# Redesigning a minibinder for a VCBS repeat-containing protein

The target is a VCBS repeat-containing protein from Pseudoalteromonas rubra.

Target sequence: MHAADFYQNGVAQLLLPTTELYSTSLAVMDIKTETVSYQLNIDSDATLKRVTGADANGDNIPDAIYSTSRGVEFVDVYNESLIASYNTSSYNLSDFSAHYDESLNLAVAEDTLKLLKSNGNNFEQLSFVDQSCNRIAFFNYDQDPEQELLCLQVSEHYYQVHTATIYIYEIVNNVLQQVHQRSLNMQVKDIVVSPTRTTSQELILVTQNGNSHWDSEVSSRIFYTDSKGNPLWASPALPGVVSDNAIKARQDSKGKLNLLLSTSAAMYQIH

Starting binder: MISAFRARDGPDLALNRFIADVVFPQYGEGFTQEDFDRMADAYRAVRPDGGLLTADEHRRFLRLALGDDFRR

The two are predicted to dock like this:
């Protein structure tokens, strides 16, 4: 689910996954009035994956953004209209990232890493790389004003051999070009881009030590890195198994980084 | 500084998701154990057996968890 001021009325609304019979929908519910003002139906053969919100058409009004097993949808809640839709051919959408800059830019991680741009209500593929990614994000890698694309690839083995690799792609004439690679000998469960800088953004990695199958001593750690994945800070060991999509990052009213990590043992706030 | 918030009746992934997706972005500054406990109690009152909430259950949860001064 996600919360934003979709109507620009100073009140947040919720994008709520709801189930009626055997269908899934996204309800737009006003937090204050508790009324459903809009509903997005999910096809009966699709599985809802991620729900978020950001400006997707340049009007500075948050739009509904959600992924399913069939692709990524961008909907103007204010006008109740489709902005754009991406349909995946692979059924294995691992992640997506989007930002608006004169047009809607979309990156998707599926069988390959793809860069796309909106063209009407559809997307035109600009580039692809034969690269699998578990997590992707647009971010500012360097001092250049143009955004780069982060890719986290993880590998898991029966015998506790966990590897993670950070790949960074520059966009040159609408083509993805690898400019950085860093291997980590860690079980990385998630990665997010720090919101506290506009250039050379820091990365936040969530790691796990131990195997959740039988390990009563399983713990997590949070690492801050520079944009290249070089360590800057590490948390103490935090008891618990990391949940999927468990890390949230925000700036507080003073512009400082504030994190929330969800685990099987507790929720941890770092501030 | 690191604060830890624990449910009295063990972890609840659906409650943790709501706090992460809705509460933390809106009210992350000054979030306390009392705030967590109030939300955990409200969630259990609405859905004692776990699972996805209906729209009506979400309305009841919002009233119990956030009170009459919902946004102040």
């Amino acid at each position: 689910m996600h919360a934003a001021d979709f109507y620009q009325n100073g009140v947040a609304q919720l994008l709520l996954p709801t189930t009626e019979l055997y269908s899934t929908s996204l309800a737009v519910m006003d937090i204050k009035t508790e009324t459903v003002s809009y509903q997005l139906n999910i096809d009966s053969d699709a599985t809802l994956k991620r729900v978020t919100g950001a400006d997707a058409n340049g009007d500075n009004i948050p739009d509904a953004i959600y992924s399913t097993s069939r692709g990524v949808e961008f909907v103007d809640v204010y006008n109740e209209s489709l902005i754009a839709s991406y349909n995946t051919s692979s059924y294995n959408l691992s992640d997506f990232s989007a930002h608006y800059d004169e047009s809607l830019n979309l990156a998707v991680a599926e069988d390959t890493l793809k860069l796309l741009k909106s063209n009407g209500n559809n997307f035109e593929q600009l580039s692809f790389v034969d690269q699998s990614c578990n997590r992707i994000a647009f971010f500012n890698y360097d001092q250049d004003p143009e955004q780069e694309l982060l890719c986290l690839q993880v590998s898991e083995h029966y015998y506790q051999v966990h590897t993670a690799t950070i790949y960074i792609y520059e966009i040159v004439n609408n083509v993805l070009q690898q400019v950085h690679q860093r291997s980590l000998n860690m079980q990385v469960k998630d990665i997010v881009v720090s919101p506290t800088r506009t250039t050379s953004q820091e990365l936040i990695l969530v790691t796990q030590n131990g195997n959740s199958h039988w390990d009563s001593e399983v713990s997590s750690r949070i690492f801050y890195t520079d944009s290249k994945g070089n360590p800057l800070w590490a948390s103490p060991a935090l008891p618990g198994v990391v949940s999927d999509n468990a890390i949230k990052a925000r700036q507080d009213s003073k512009g400082k980084l504030n994190l929330l990590l969800s685990t099987s043992a507790a929720m941890y706030q770092i501030h | 500084m690191i604060s830890a918030f624990r449910a009295r009746d063990g972890p609840d992934l659906a409650l943790n998701r709501f706090i992460a997706d809705v509460v933390f972005p809106q009210y992350g500054e000054g979030f306390t154990q009392e705030d967590f406990d109030r939300m955990a109690d409200a969630y259990r009152a609405v859905r004692p057996d776990g699972g996805l909430l209906t729209a009506d259950e979400h309305r009841r949860f919002l009233r119990l968890a956030l009170g009459d001064d919902f946004r102040r």

All structures and outcomes here are computed predictions rather than measurements, so real binding may differ.

## Step 1: S3→A

Problem: What happens when S3→A removes a hydroxyl from the binder's strand?

Solution: Predicted binding is unchanged, so the starting design remains the reference, our best so far. Both residues hydrogen-bond to target Q269 backbone to backbone, which needs no hydroxyl.

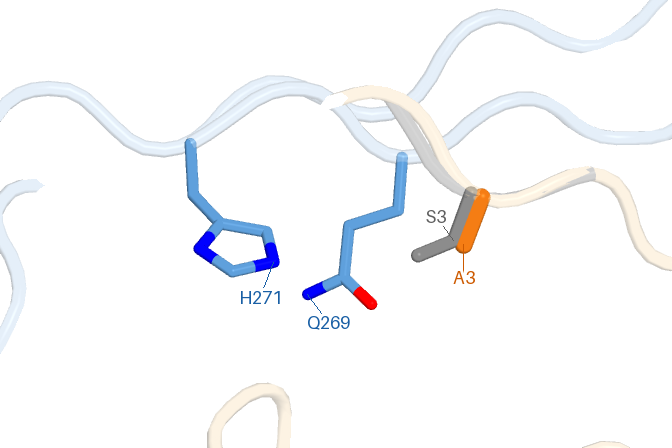
S3→A beside target Q269 and H271, with the old side chain gray, the new one orange and target residues blue. These views use one predicted model apiece and draw its polar contacts as dashes; only those that persist from model to model count as bonds in the text.

## Step 2: A4→E

Problem: How does the strand respond to a negative charge, A4→E?

Solution: The design ranks level with the reference. Glutamate keeps alanine's contact with target Y268 and also reaches target A266, without evident benefit.

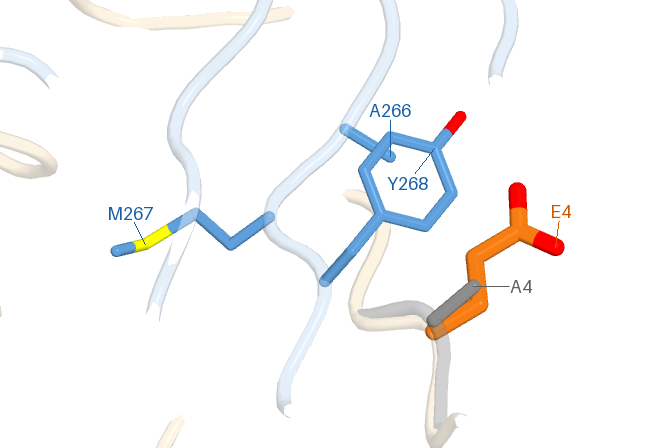
A4→E with target A266, M267 and Y268.

## Step 3: I19→V + A20→M

Problem: What does I19→V + A20→M do in the binder's first helix?

Solution: Expected affinity stays about the same. Valine still meets target M267. Methionine lies against target A246, I247, K248, L260, S262 and M267, a patch alanine only grazes, yet the pair brings no net gain.

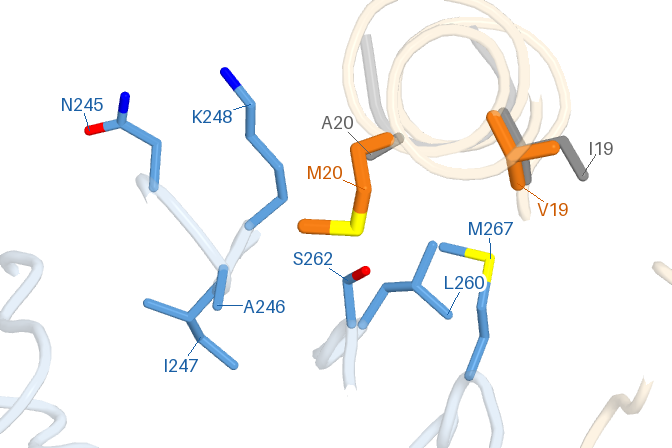
I19→V + A20→M near target A246, K248, L260 and M267.

## Step 4: F5→N

Problem: What follows when F5→N makes an aromatic strand position polar?

Solution: The ranking hardly moves. The ring's contact with target M267 disappears, but the backbone hydrogen bond to it survives. A new hydrogen bond to target Q269 may compensate.

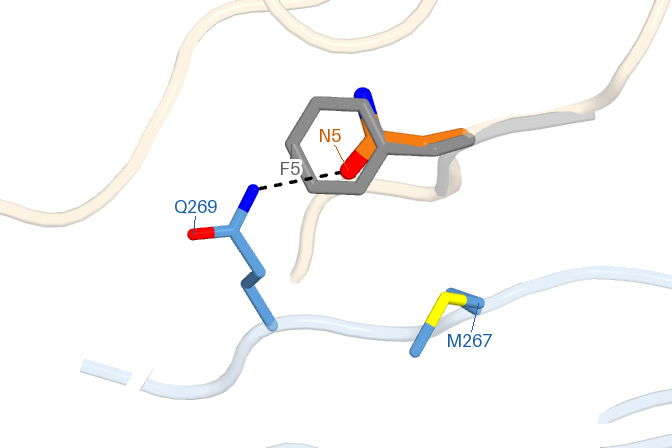
F5→N beside target M267 and Q269.

## Step 5: R17→K + R71→F

Problem: How does R17→K + R71→F, in the first helix and the tail, affect the complex?

Solution: Modelled stability is similar. Lysine gives up arginine's hydrogen bonds to the backbone of target D244 and N245, while the previously unengaged position 71 now touches target A12 and I31. Loss and gain may cancel.

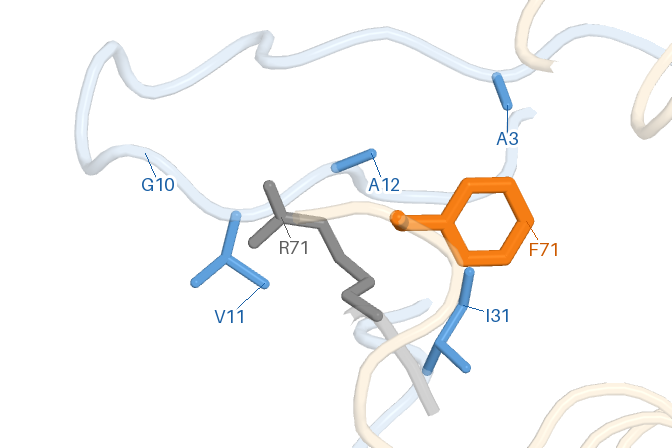
R71→F near target A12 and I31.

## Step 6: F24→I

Problem: What comes of replacing a first-helix ring through F24→I?

Solution: The variant matches the reference in silico. Phenylalanine spreads across target K248, R250, N258, L259, L260 and Q269, whereas isoleucine reaches only L260. The ring apparently contributes less than its footprint suggests.

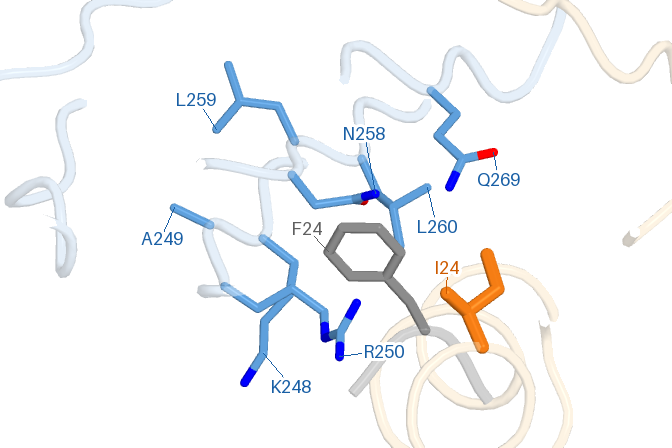
F24→I among target K248, R250, L260 and Q269.

## Step 7: A20→Q + A55→P

Problem: How does A20→Q + A55→P, in the first and third helices, compare?

Solution: The pair is predicted to stabilize the complex and becomes the reference. Both alanines only skim the target. Glutamine hydrogen-bonds to the backbone of target A246 and L260 while resting against K248, L260 and M267, and proline meets target T18.

An amide can satisfy backbone groups in a way that step 3's methionine cannot. That may explain the gain, although neither change is tested alone.

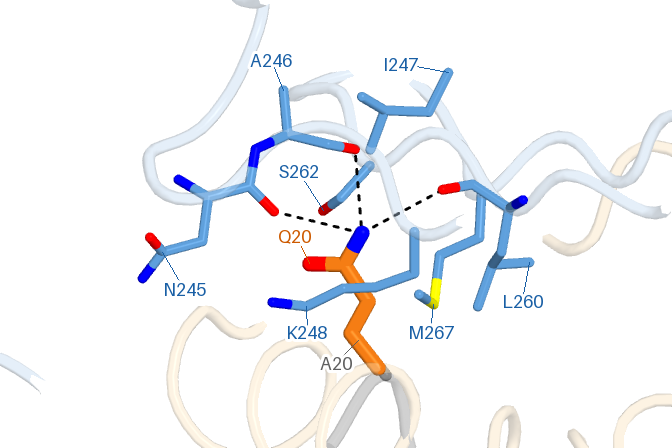
A20→Q with target A246, K248, L260 and M267.

## Step 8: F24→A + E29→F

Problem: What if F24→A + E29→F moves a ring from the first helix to the following loop?

Solution: Predicted binding is sharply reduced. Alanine keeps the backbone hydrogen bond to target R250. Binder F29 takes over much of the old ring's site, on target R250, N258, L259 and L260, and glutamate's hydrogen bonds to target S253 vanish. The loop may be pulled into a less favorable arrangement.

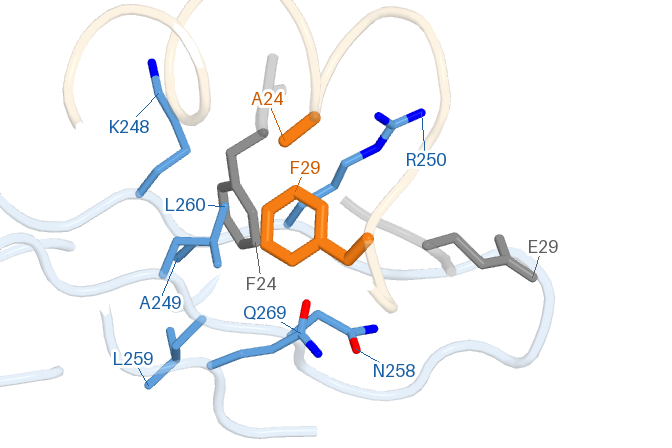
F24→A + E29→F near target R250, N258, L259 and L260.

## Step 9: Y27→F

Problem: Does removing a hydroxyl from that loop, Y27→F, matter?

Solution: No real shift in affinity is expected. Neither ring makes a lasting contact with the target in this comparison.

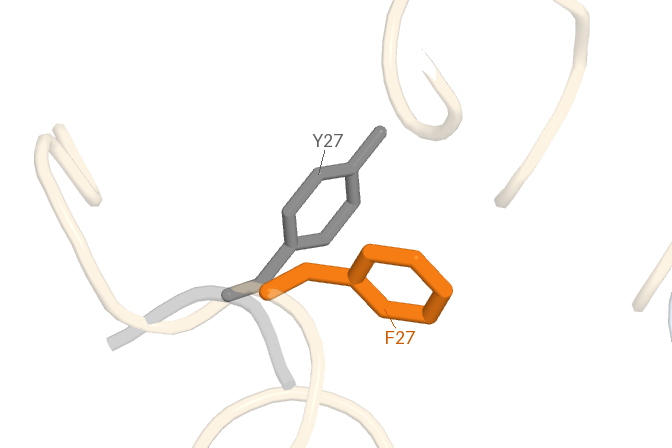
Y27→F, with no target residue near enough to draw.

## Step 10: F5→T + F18→Y

Problem: What is the effect of F5→T + F18→Y, in the strand and first helix?

Solution: The design ranks far lower. Position 18 touches target M1 either way, but position 5 switches its backbone partner from target M267 to Q269, and binder I2 loses target L238. The strand may have slipped out of register. Since asparagine is tolerated at position 5, losing the ring seems an insufficient explanation, and tyrosine could share the blame.

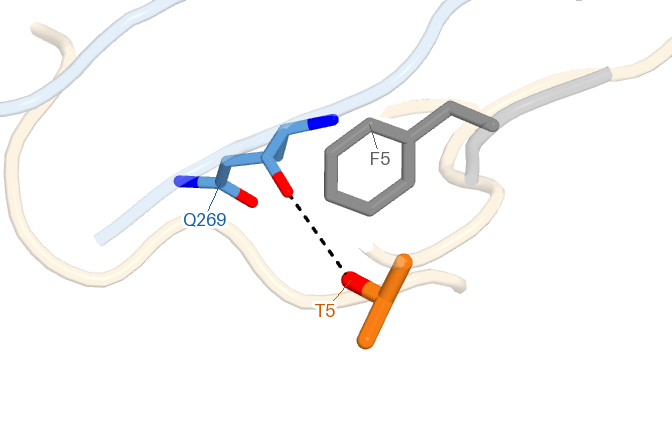
F5→T beside target Q269, with the old binder overlaid on the new pose.

## Step 11: H58→E + F70→A

Problem: How do the third helix and tail respond to H58→E + F70→A?

Solution: Together these are predicted to destabilize the complex substantially. Position 58 keeps target L16 but loses target M1, and binder R59 loses its hydrogen bond to the backbone of target E34. Position 70 has no persistent contact before or after. These modest differences do not fully explain the drop.

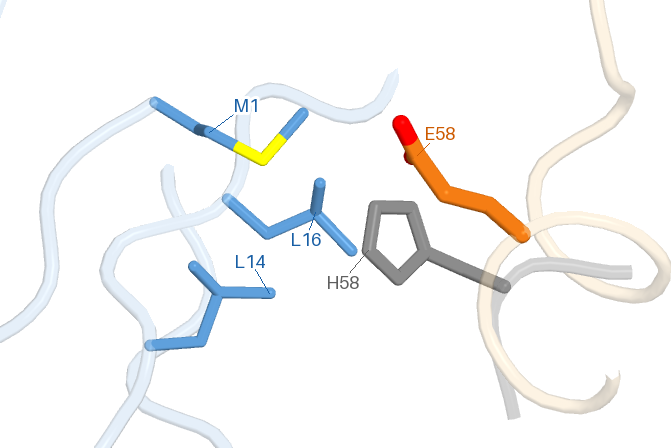
H58→E with target M1, L14 and L16.

## Step 12: F24→A

Problem: What does F24→A do on its own?

Solution: It outperforms the reference in silico and is carried forward. Alanine retains contact with target K248 and the backbone hydrogen bond to target R250. Elsewhere, binder D12 gains a backbone hydrogen bond with target S264 and binder L13 meets target T263 and S264, while binder P11 and N16 shed contacts.

Isoleucine is neutral here in step 6, so the helix may need a much smaller residue to resettle. The result also points to E29→F as the liability in step 8, at least alongside A24.

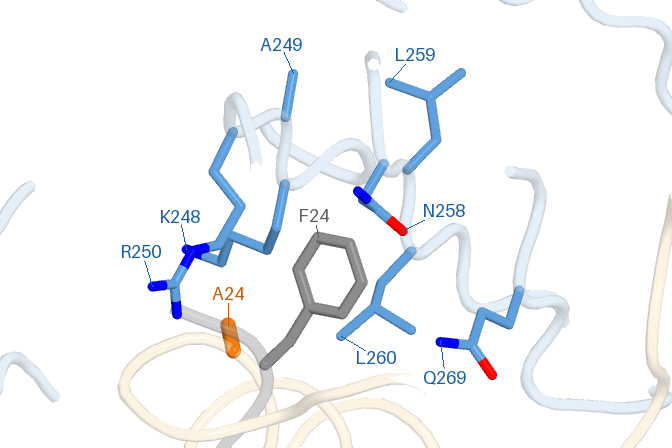
F24→A among target K248, R250 and L260.

## Step 13: I19→A

Problem: What about trimming another first-helix residue, I19→A?

Solution: This is expected to reduce affinity. Isoleucine sits against target M267, which alanine scarcely reaches, and neighboring binder Q20 and A24 lose target K248. Given that valine is tolerated in step 3, the position probably needs some hydrophobic bulk.

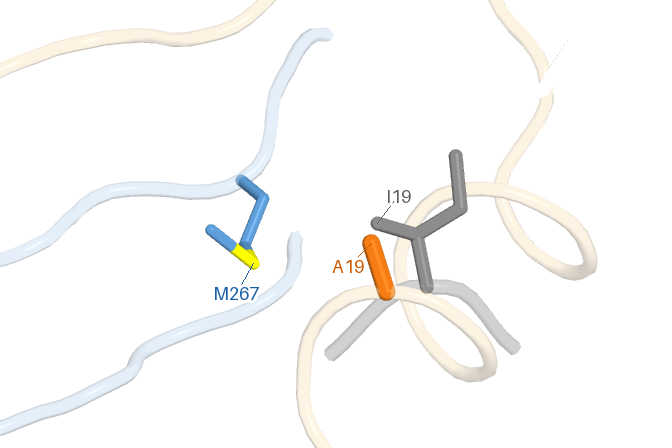
I19→A beside target M267.

## Step 14: Q26→M

Problem: How does Q26→M fare at the end of the first helix?

Solution: Predicted binding is improved, making this the reference. Glutamine only brushes target A3, I31 and R250, whereas methionine settles against I31, plausibly a better match for that nonpolar side chain. Binder V23 also gains a backbone hydrogen bond to target R250, and binder E29 bonds to the backbone of target S253.

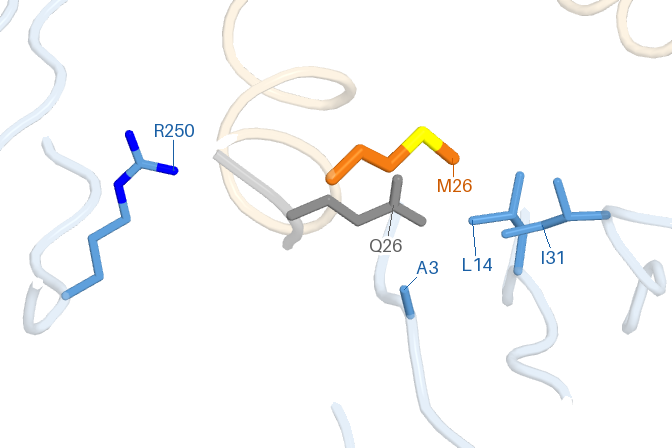
Q26→M with target A3, L14, I31 and R250.

## Step 15: V22→F

Problem: What does a larger hydrophobic residue, V22→F, do in the same helix?

Solution: It ranks about the same, and the reference stands. Both side chains touch target M1, and the ring finds no additional partner.

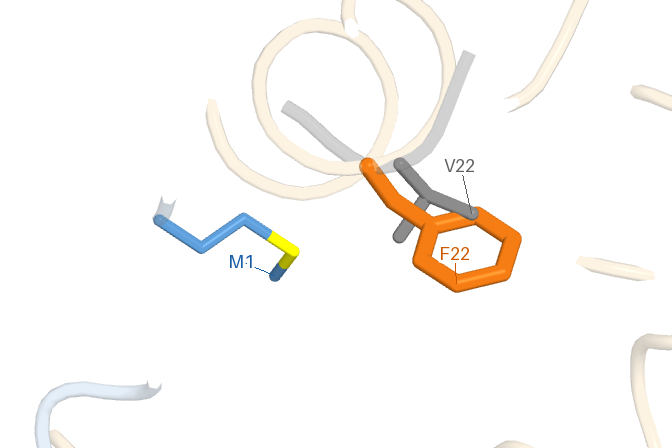
V22→F beside target M1.

## What this target wants

The best design carries A20→Q + F24→A + Q26→M + A55→P. It ranks far higher than the start, and its interface is predicted with confidence.

Final binder: MISAFRARDGPDLALNRFIQDVVAPMYGEGFTQEDFDRMADAYRAVRPDGGLLTPDEHRRFLRLALGDDFRR

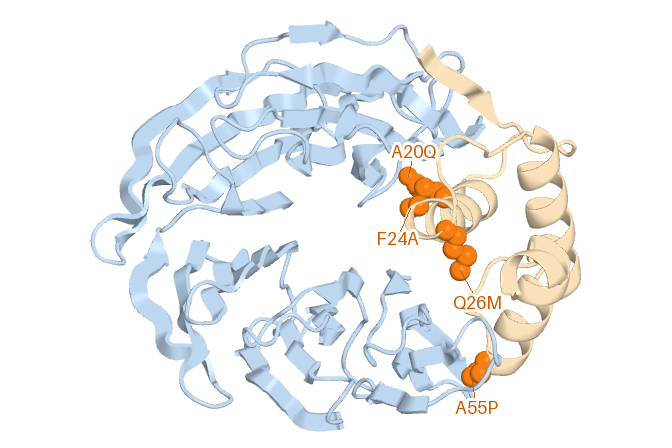
The final complex, with the target pale blue, the binder pale orange and changed side chains as orange spheres.

The predictions favor a binder strand whose positions 1, 3 and 5 pair with the backbone of target H271, Q269 and M267. Side chains at positions 3 to 5 can vary somewhat while that pairing holds.

In the binder's first helix, they favor a branched hydrophobic residue at 19 against target M267, a small residue at 24 beside target K248, and a nonpolar one at 26 against target I31. Glutamine at 20, bonding to the target backbone, is favored together with proline at 55 on target T18. Binder H58 and L62 cover target L16 and L14, while binder R63 and R71 form salt bridges with target E34.

The predictions argue against alanine at 19, an aromatic ring replacing E29 alongside A24, and the pairs F5→T + F18→Y and H58→E + F70→A. Extra bulk alone is not expected to help: a side chain has to suit the surface it meets.